# Antibody design against an antibiotic biosynthesis monooxygenase family protein

The target is an antibiotic biosynthesis monooxygenase family protein from Pseudomonadota, possibly a single domain of it. The binder is an antibody Fv, numbered sequentially along each of its chains, VH and VL.

Target sequence: MREGAGITELAFLRVRDSHGPAFEAAFAGAAGLVKRAEGHLGHRLVRALDHADLYLLEVHWRDLAAHVEVFEASEAHAVLMETLEPFLVDEPHVIHVPAHPGMDLPRQQPRRGAA

Starting design: VH: QVQLVQSGAEVKKPGSSVKVSCKASGGTYSALAVGWVRQAPGQGLEWVGSVDRVSGTTNYARKFQGRVTITADKSSNIAYMELTSLRFEDTAVYYCARIKRFAGPNPDEKITAVMDVWGQGTTVTVSS VL: QSALTQPPSASGSPGQSVTISCTGTYNNIGGGNYVSWYQQHAGKVPKLMIFEVSKRPSGVPDRFSGSKSGNTASLTVSGLQAEDEADYYCSSYDHSKNTFVFGGGTKLTVL

This is the structural model for those sequences.
Amino acid sequence: MREGAGITELAFLRVRDSHGPAFEAAFAGAAGLVKRAEGHLGHRLVRALDHADLYLLEVHWRDLAAHVEVFEASEAHAVLMETLEPFLVDEPHVIHVPAHPGMDLPRQQPRRGAA
Amino acid sequence: QVQLVQSGAEVKKPGSSVKVSCKASGGTYSALAVGWVRQAPGQGLEWVGSVDRVSGTTNYARKFQGRVTITADKSSNIAYMELTSLRFEDTAVYYCARIKRFAGPNPDEKITAVMDVWGQGTTVTVSS
Amino acid sequence: QSALTQPPSASGSPGQSVTISCTGTYNNIGGGNYVSWYQQHAGKVPKLMIFEVSKRPSGVPDRFSGSKSGNTASLTVSGLQAEDEADYYCSSYDHSKNTFVFGGGTKLTVL
């Protein structure tokens, strides 16, 4: 059973100085490639608050294989990366973490700090 | 860090063919486009051609049109350059390089490109 | 031969400045093409030193600078050091052919 299970891809993207708006528009135009991927459960792209020109692309996947074995080998991924590459300083830094936090305890009231 | 590792040195006879491989590693989708540059002994850098791994589109320098085939495996990070009908003047070090593209901050600005990561080179010697 | 023309050699003493020219045409330099410069030490692979005419990749010292005027691009190496002794190649991206072209190279000697 995989209810509530899965993994989170955290992709750190350094965008060329002054290219933030163009990068955001390029991602918005290509976001369907991620959204329609087999095993995709959700994603968001956010700009870091405290680091110039740094973005986090957070993608929730059913499992690690859906991202690294299936999506990364797909034509959709290649097109996505081709679309984003001209705006990036260097290769994205990518890590994977469990989607189930394990260490987060419920609070009586959730914080509203999400971007 | 993206790295490009090429196949080993080749000694070939005139009229034969050579196929050099270039494997990219260490990046998210390591080399979206790969270029090939050669350097004959004591000579400068010379453009051979390129392949776009996404579209499969190739561009060959006119000098090599009809003799060179550059390919990339869409499912792997390996590009190949095959040069046929080898001549003595094809003796050179053959480099592969990642083609890195840059967009301007405005939509109407042109995309440009450079070769920012280079393979170690493959020496091809054509000798009878 | 080479689509871009460079002097075959240049030289300077430590601490001096040397400028290497790269002359092409409207279609490969003057008409909005971006120029890049590569350094190659003897027996080594080329290294990107300048892109987009005047920008430096991370790790390239600021004593390397680039410029363009008309159909001529220039690489200036200031504060010349012994390790700057190498071959230098200009290159442009040819929009009409979706290809790169190179200069013939300049051997920079540090006296």
């Amino acid at each position: 059973m995989r209810e509530g299970a899965g993994i989170t891809e955290l992709a750190f993207l350094r965008v060329r100085d002054s290219h933030g708006p163009a990068f955001e528009a390029a991602f918005a135009g290509a976001a369907g490639l991620v959204k329609r991927a087999e095993g995709h459960l959700g994603h968001r792209l956010v700009r870091a608050l405290d680091h110039a020109d740094l973005y986090l692309l957070e993608v929730h996947w059913r499992d690690l294989a859906a991202h690294v074995e299936v999506f990364e080998a797909s034509e959709a991924h290649a097109v996505l990366m081709e679309t984003l590459e001209p705006f990036l300083v260097d290769e994205p830094h990518v890590i994977h973490v469990p989607a189930h936090p394990g260490m987060d305890l419920p609070r009586q009231q959730p914080r509203r700090g999400a971007a | 860090q993206v790295q490009l590792v090429q196949s080993g040195a080749e000694v070939k006879k005139p009229g034969s063919s050579v196929k050099v491989s270039c494997k990219a590693s260490g990046g998210t989708y390591s080399a979206l486009a790969v270029g090939w540059v050669r350097q004959a002994p004591g000579q400068g850098l010379e453009w051979v051609g390129s392949v776009d791994r996404v579209s499969g589109t190739t561009n060959y320098a006119r000098k090599f049109q009809g003799r060179v085939t550059i390919t990339a495996d869409k499912s792997s990070n390996i590009a190949y350059m095959e040069l046929t009908s080898l001549r003595f003047e094809d003796t050179a070090v053959y480099y592969c390089a990642r083609i890195k593209r840059f967009a301007g901050p405005n939509p109407d600005e042109k995309i440009t490109a450079v070769m920012d990561v280079w393979g170690q080179g493959t020496t091809v010697t054509v000798s009878s | 031969q080479s689509a871009l023309t460079q002097p075959p050699s240049a030289s300077g003493s430590p601490g001096q400045s040397v400028t290497i020219s790269c002359t092409g045409t409207y279609n490969n330099i003057g008409g909005g093409n971006y120029v890049s410069w590569y350094q190659q030490h003897a027996g080594k692979v080329p290294k990107l030193m300048i892109f987009e005419v005047s920008k430096r990749p991370s790790g390239v010292p600021d004593r390397f600078s680039g410029s363009k005027s008309g159909n001529t691009a220039s690489l200036t190496v200031s504060g010349l050091q012994a390790e700057d002794e190498a071959d230098y190649y200009c290159s442009s991206y040819d929009h009409s052919k979706n290809t790169f072209v190179f200069g013939g190279g300049t051997k920079l000697t540090v006296l």

The target's site spans a helical stretch around A78 to F87, the following loop from L88 to P92, and loop residues R16 and H19. All structures and outcomes here are computed predictions, untested by experiment. Each candidate is built on the running best and compared with it.

## VH Y29K

Is binding preserved, improved or reduced following VH Y29K?

Prediction: Reduced. In CDR-H1, Y29 rests against target M81, whereas lysine only grazes target E72 and H77. VH S30 gains a hydrogen bond to target E91, but VH L32 loses target E85. A flexible, charged side chain probably covers methionine less well than a ring does.

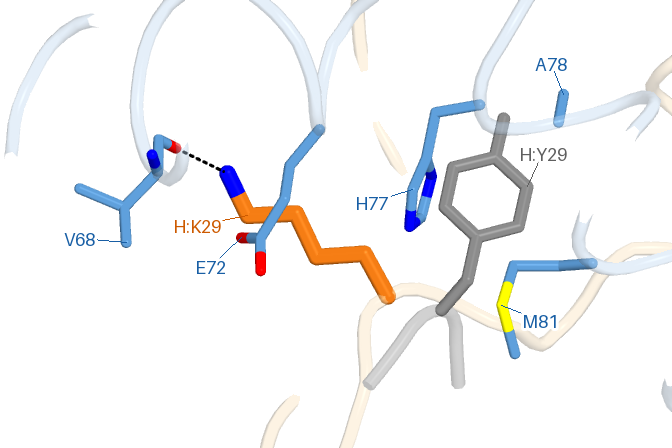
VH Y29K near target E72, H77 and M81, with the old side chain gray, the new one orange and target residues blue. In every panel, a dashed line is a polar contact in that particular model; the text follows the consensus of the predictions, so the two can differ.

## VH D52N

Is VH D52N expected to be affinity-enhancing or affinity-reducing?

Prediction: Enhancing. D52 in CDR-H2 puts a negative charge beside target E82. Asparagine is similar in size but neutral, and hydrogen-bonds to E82, likely turning repulsion into attraction. VH Y29 also gains a backbone hydrogen bond to target E91, while VH R101 picks up the target's E82 backbone and P86. This becomes the running best.

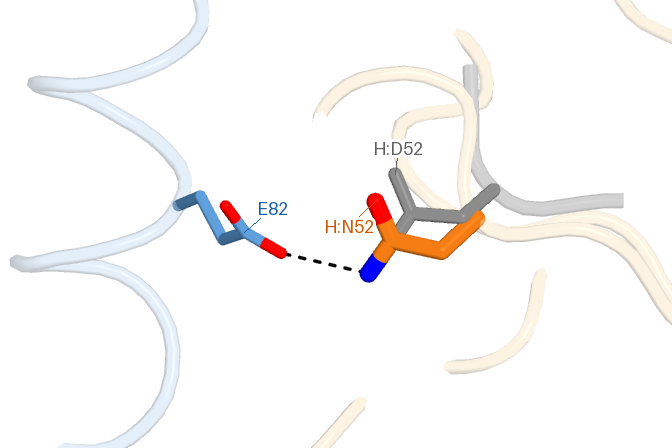
VH D52N beside target E82.

## VH T28R, N52Q, R53Y and R101P

If we introduce VH T28R, N52Q, R53Y and R101P, should we expect improvement?

Prediction: No, expect a steep decline. No reliable pose emerges, so the new contacts are unknown. The replacements disturb residues that bond to the target: T28 to E91, N52 to E82 and R101 to E85. Proline lacks both arginine's charge and a backbone NH, making it a plausible suspect, though no replacement is isolated.

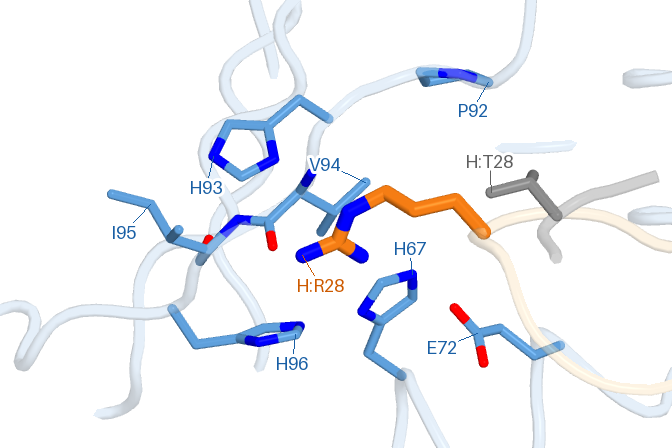
VH T28R, laid onto the earlier pose, near target E72, P92 and V94.

## VH L32Y

Is the VH L32Y candidate an improvement over the running best?

Prediction: No, a step backward. L32 in CDR-H1 lies against target A78, M81 and E82. Tyrosine keeps A78 and M81 but loses E82, although VH T28 now reaches target V94. The larger ring may fit this helix face less well.

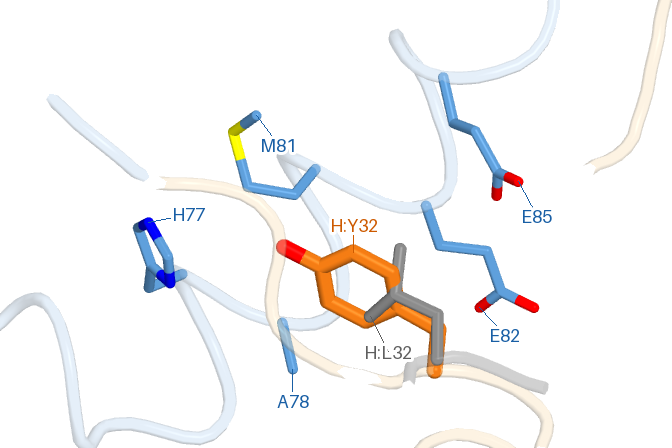
VH L32Y beside target A78, M81 and E82.

## VH Y29H, K100H, F102Y and I111L

Are VH Y29H, K100H, F102Y and I111L together predicted to improve on the running best?

Prediction: No, a large step backward. H29 keeps target M81 and a hydrogen bond to E91 but gives up E85 and D90. In CDR-H3, H100 bonds to target E85 but loses lysine's hold on the L88 backbone. Y102 adds target P86, which L111 retains. VH A103 also loses its bond to target H19. The damage appears spread across both loops.

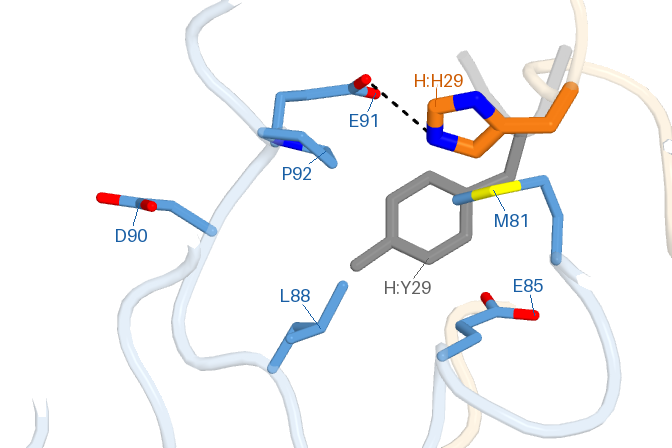
VH Y29H among target M81, E85, D90 and E91.

## VH Y29R and G104L

Up, down or flat: how do VH Y29R and G104L affect binding?

Prediction: Down. Arginine abandons tyrosine's contacts around target M81 and E91 and merely brushes E72, echoing lysine. In CDR-H3, L104 loses glycine's backbone hydrogen bond to target H19. VH V2 and T28 also let go of target E91. Either replacement could be responsible.

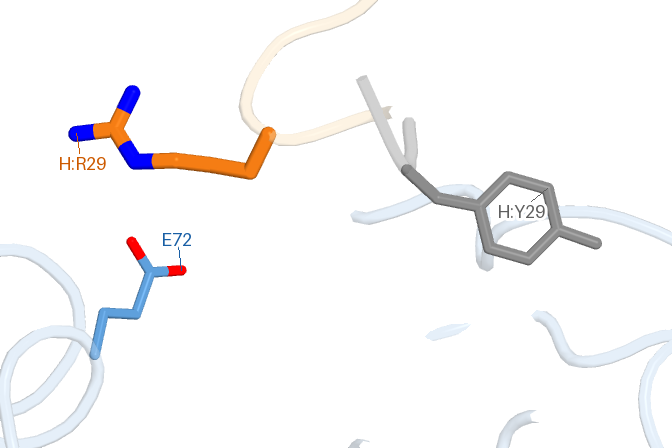
VH Y29R near target E72, with the old binder laid onto the new pose.

## VH Y29H and G104H

Is binding preserved, improved or reduced following VH Y29H and G104H?

Prediction: Reduced. H29 touches target M81 and P92 but loses the hydrogen bonds to D90 and E91, and VH T28 loses E91 too. H104, like leucine, drops the bond to target H19. Histidine's smaller, polar ring may be a poor substitute at VH 29, though the two effects cannot be separated.

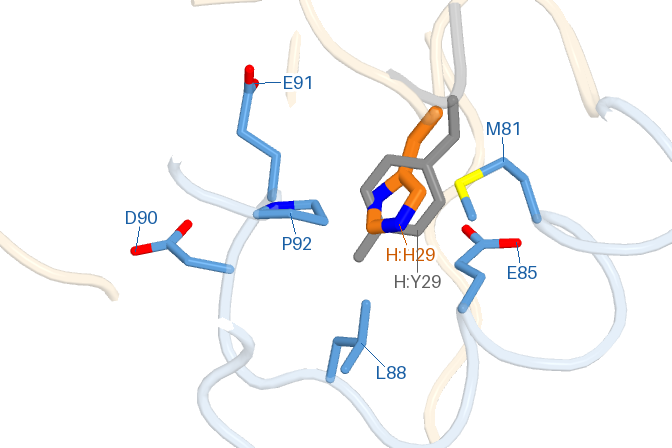
VH Y29H near target M81, E91 and P92.

## VH N52L and F102L

Are VH N52L and F102L expected to be affinity-enhancing or affinity-reducing?

Prediction: Strongly reducing. The complex cannot be placed with confidence. Leucine's side chain cannot supply N52's hydrogen bond to target E82, and at VH 102 it removes the flat ring lying against target R16. Both losses may matter.

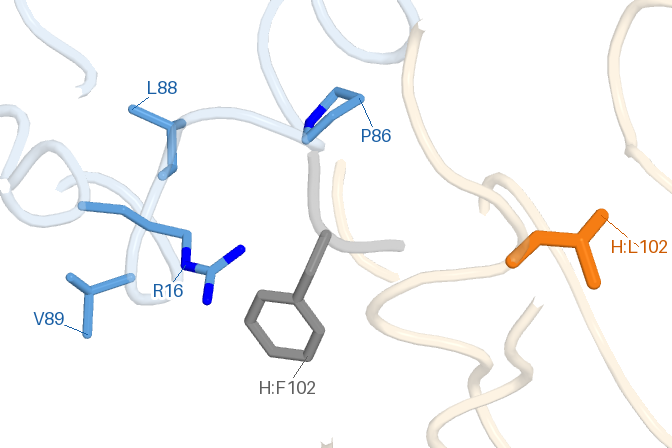
VH F102L, laid onto the earlier pose, near target R16 and P86.

## VH Y29D and F102V

If we introduce VH Y29D and F102V, should we expect improvement?

Prediction: No, expect a decline. D29 only skims target H77, A78 and M81, while V102 still meets target R16. Hydrogen bonds from VH K100 to target E85 and from VH A103 to target H19 disappear. A short, negative side chain seems ill suited to tyrosine's place near acidic residues, although valine may contribute.

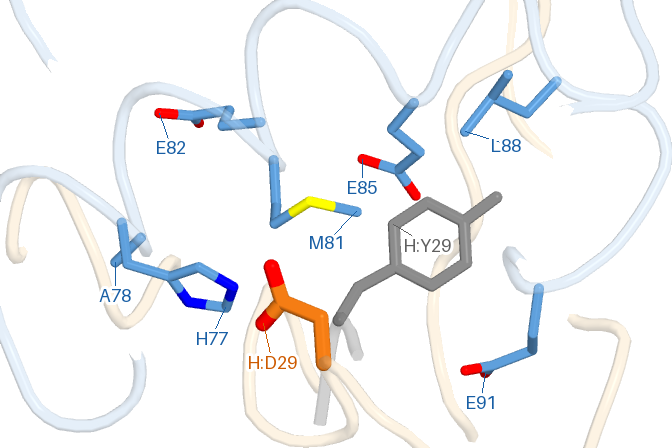
VH Y29D near target H77, A78 and M81.

## VL F51Y

Is the VL F51Y candidate an improvement over the running best?

Prediction: No, it is on par. This framework phenylalanine scarcely reaches target R16, and tyrosine makes no consistent contact. The position is probably too peripheral for a hydroxyl to matter. F51 stays.

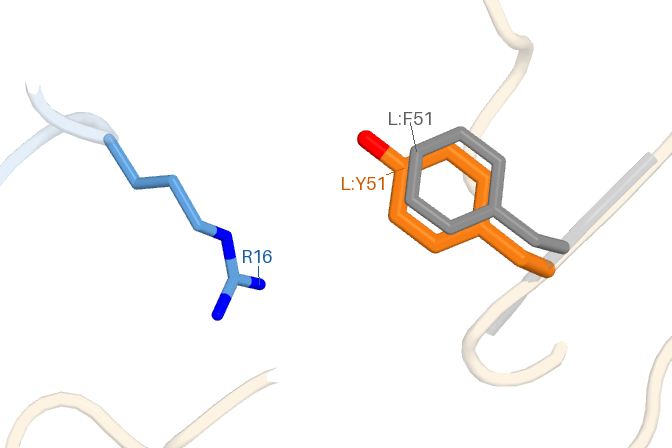
VL F51Y near target R16.

## VH R101F and VL K55A

Are VH R101F and VL K55A predicted to improve on the running best?

Prediction: No, a large step backward. No dependable pose is found. Removing K55 from CDR-L2 should ease repulsion with target R16, but phenylalanine cannot reproduce R101's salt bridge to target E85 or its bond to the E82 backbone. Losing arginine is the likelier cause, though it is not tested alone.

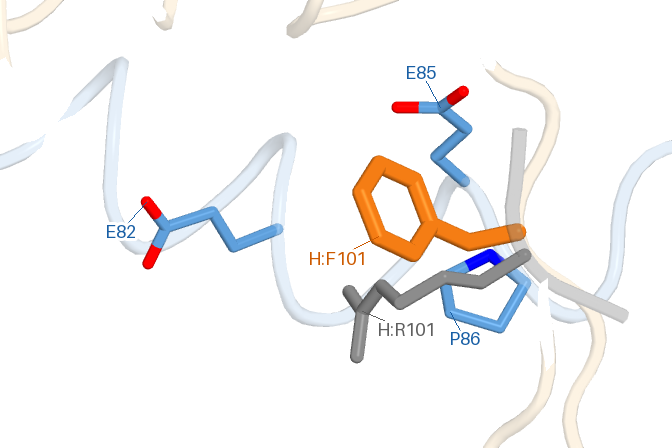
VH R101F beside target E82, E85 and P86.

## VH T28Y and Y29F

Up, down or flat: how do VH T28Y and Y29F affect binding?

Prediction: Up. Y28 reaches target M81, P92 and V94. F29 gives up the hydrogen bond to the target's D90 backbone but adds packing against L88 and P92. Both positions keep their backbone bonds to target E91. The paired rings appear to cover this nonpolar patch more fully, and they pass together into the new running best.

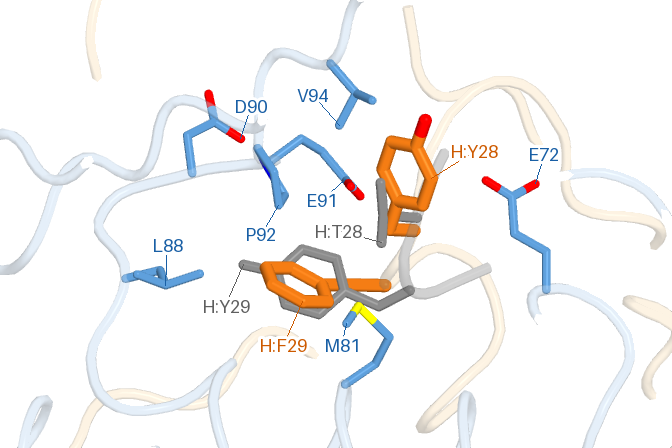
VH T28Y and Y29F among target M81, L88, E91, P92 and V94.

## VH F29Y, L32Y, K100R and F102L

Is binding preserved, improved or reduced following VH F29Y, L32Y, K100R and F102L?

Prediction: Reduced. Y29 loses target E85, L88 and P92, and Y32 has no lasting target contact. R100 shifts a backbone bond from target E85 to V89, while L102 still meets target R16. Weaker CDR-H1 packing is a plausible explanation, consistent with L32Y alone.

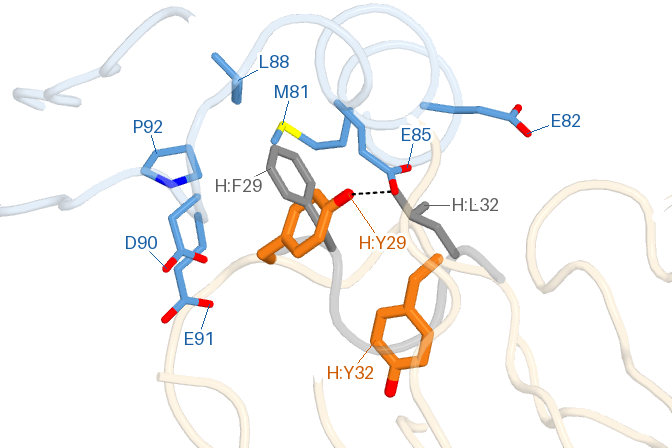
VH F29Y and L32Y near target M81, E85, L88 and P92.

## VH G104P and P105D, VL G32I and K97L

Are VH G104P and P105D, with VL G32I and K97L, expected to be affinity-enhancing or affinity-reducing?

Prediction: Enhancing. P104 keeps the backbone hydrogen bond to target H19. D105 gives up proline's packing on H19 and only brushes it and target R16. Neither VL position touches the target steadily, before or after. The contacts do not explain the gain, though proline might stiffen CDR-H3. All these replacements enter the running best.

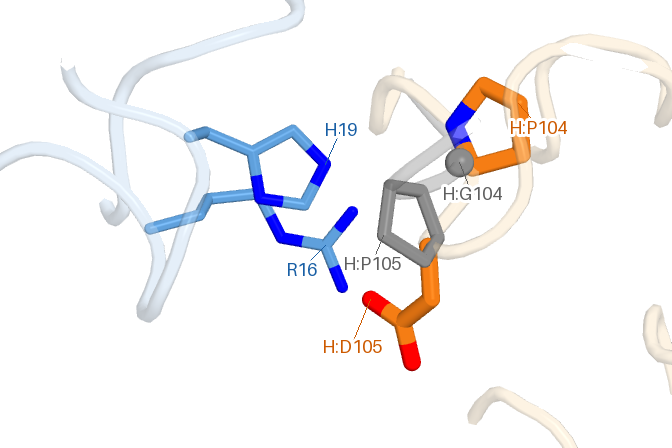
VH G104P and P105D near target R16 and H19.

## VH K100R

If we introduce VH K100R, should we expect improvement?

Prediction: No, expect no meaningful change. Arginine keeps lysine's bonds to the target backbone at E85 and L88 and adds a salt bridge to E85, while VH L32 loses contact with E85. Either long, positive side chain seems adequate. K100 stays.

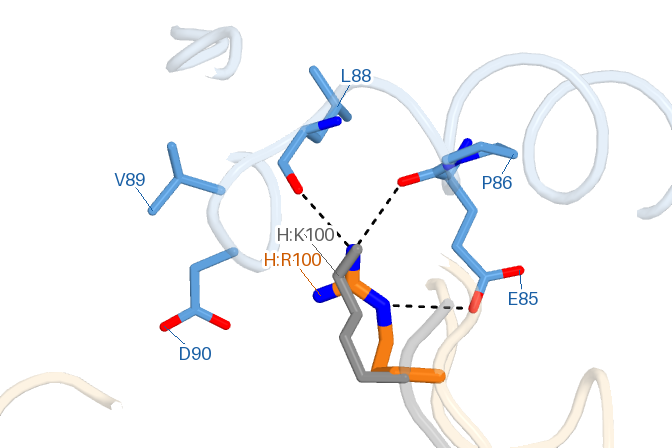
VH K100R beside target E85 and L88.

## The overall best design

The best design carries VH T28Y, Y29F, D52N, G104P and P105D, plus VL G32I and K97L. It is predicted to bind far better than the starting design, with a confidently modelled interface.

Its sequence: VH: QVQLVQSGAEVKKPGSSVKVSCKASGGYFSALAVGWVRQAPGQGLEWVGSVNRVSGTTNYARKFQGRVTITADKSSNIAYMELTSLRFEDTAVYYCARIKRFAPDNPDEKITAVMDVWGQGTTVTVSS VL: QSALTQPPSASGSPGQSVTISCTGTYNNIGGINYVSWYQQHAGKVPKLMIFEVSKRPSGVPDRFSGSKSGNTASLTVSGLQAEDEADYYCSSYDHSLNTFVFGGGTKLTVL

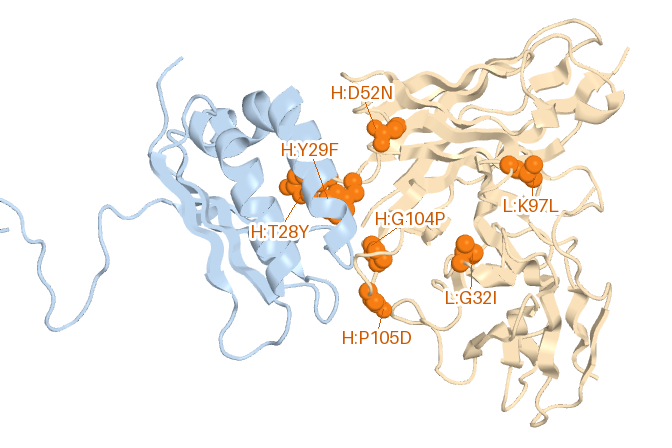
The whole final complex, with the target pale blue, the binder pale orange and side chains that differ from the start as orange spheres.

## What this target wants from a binder

The predictions favor aromatic rings at VH 28 and 29, best as tyrosine and phenylalanine together, over target M81, L88, P92 and V94. Leucine is preferred to tyrosine at VH 32.

Along the target's acidic stretch, they favor neutral asparagine at VH 52 facing E82, lysine or arginine at VH 100, and arginine at VH 101 facing E85. VH R98 pairs with target D90 and E91, but is never varied.

At the target's R16 and H19, the favored design keeps phenylalanine at VH 102 and backbone hydrogen bonds from VH A103 and P104.

The predictions disfavor lysine at VH 29 and aspartate at VH 52. With less certainty, since these replacements come in groups, they also argue against arginine, aspartate or histidine at VH 29, leucine or histidine at VH 104, and giving up VH N52, R101 or F102.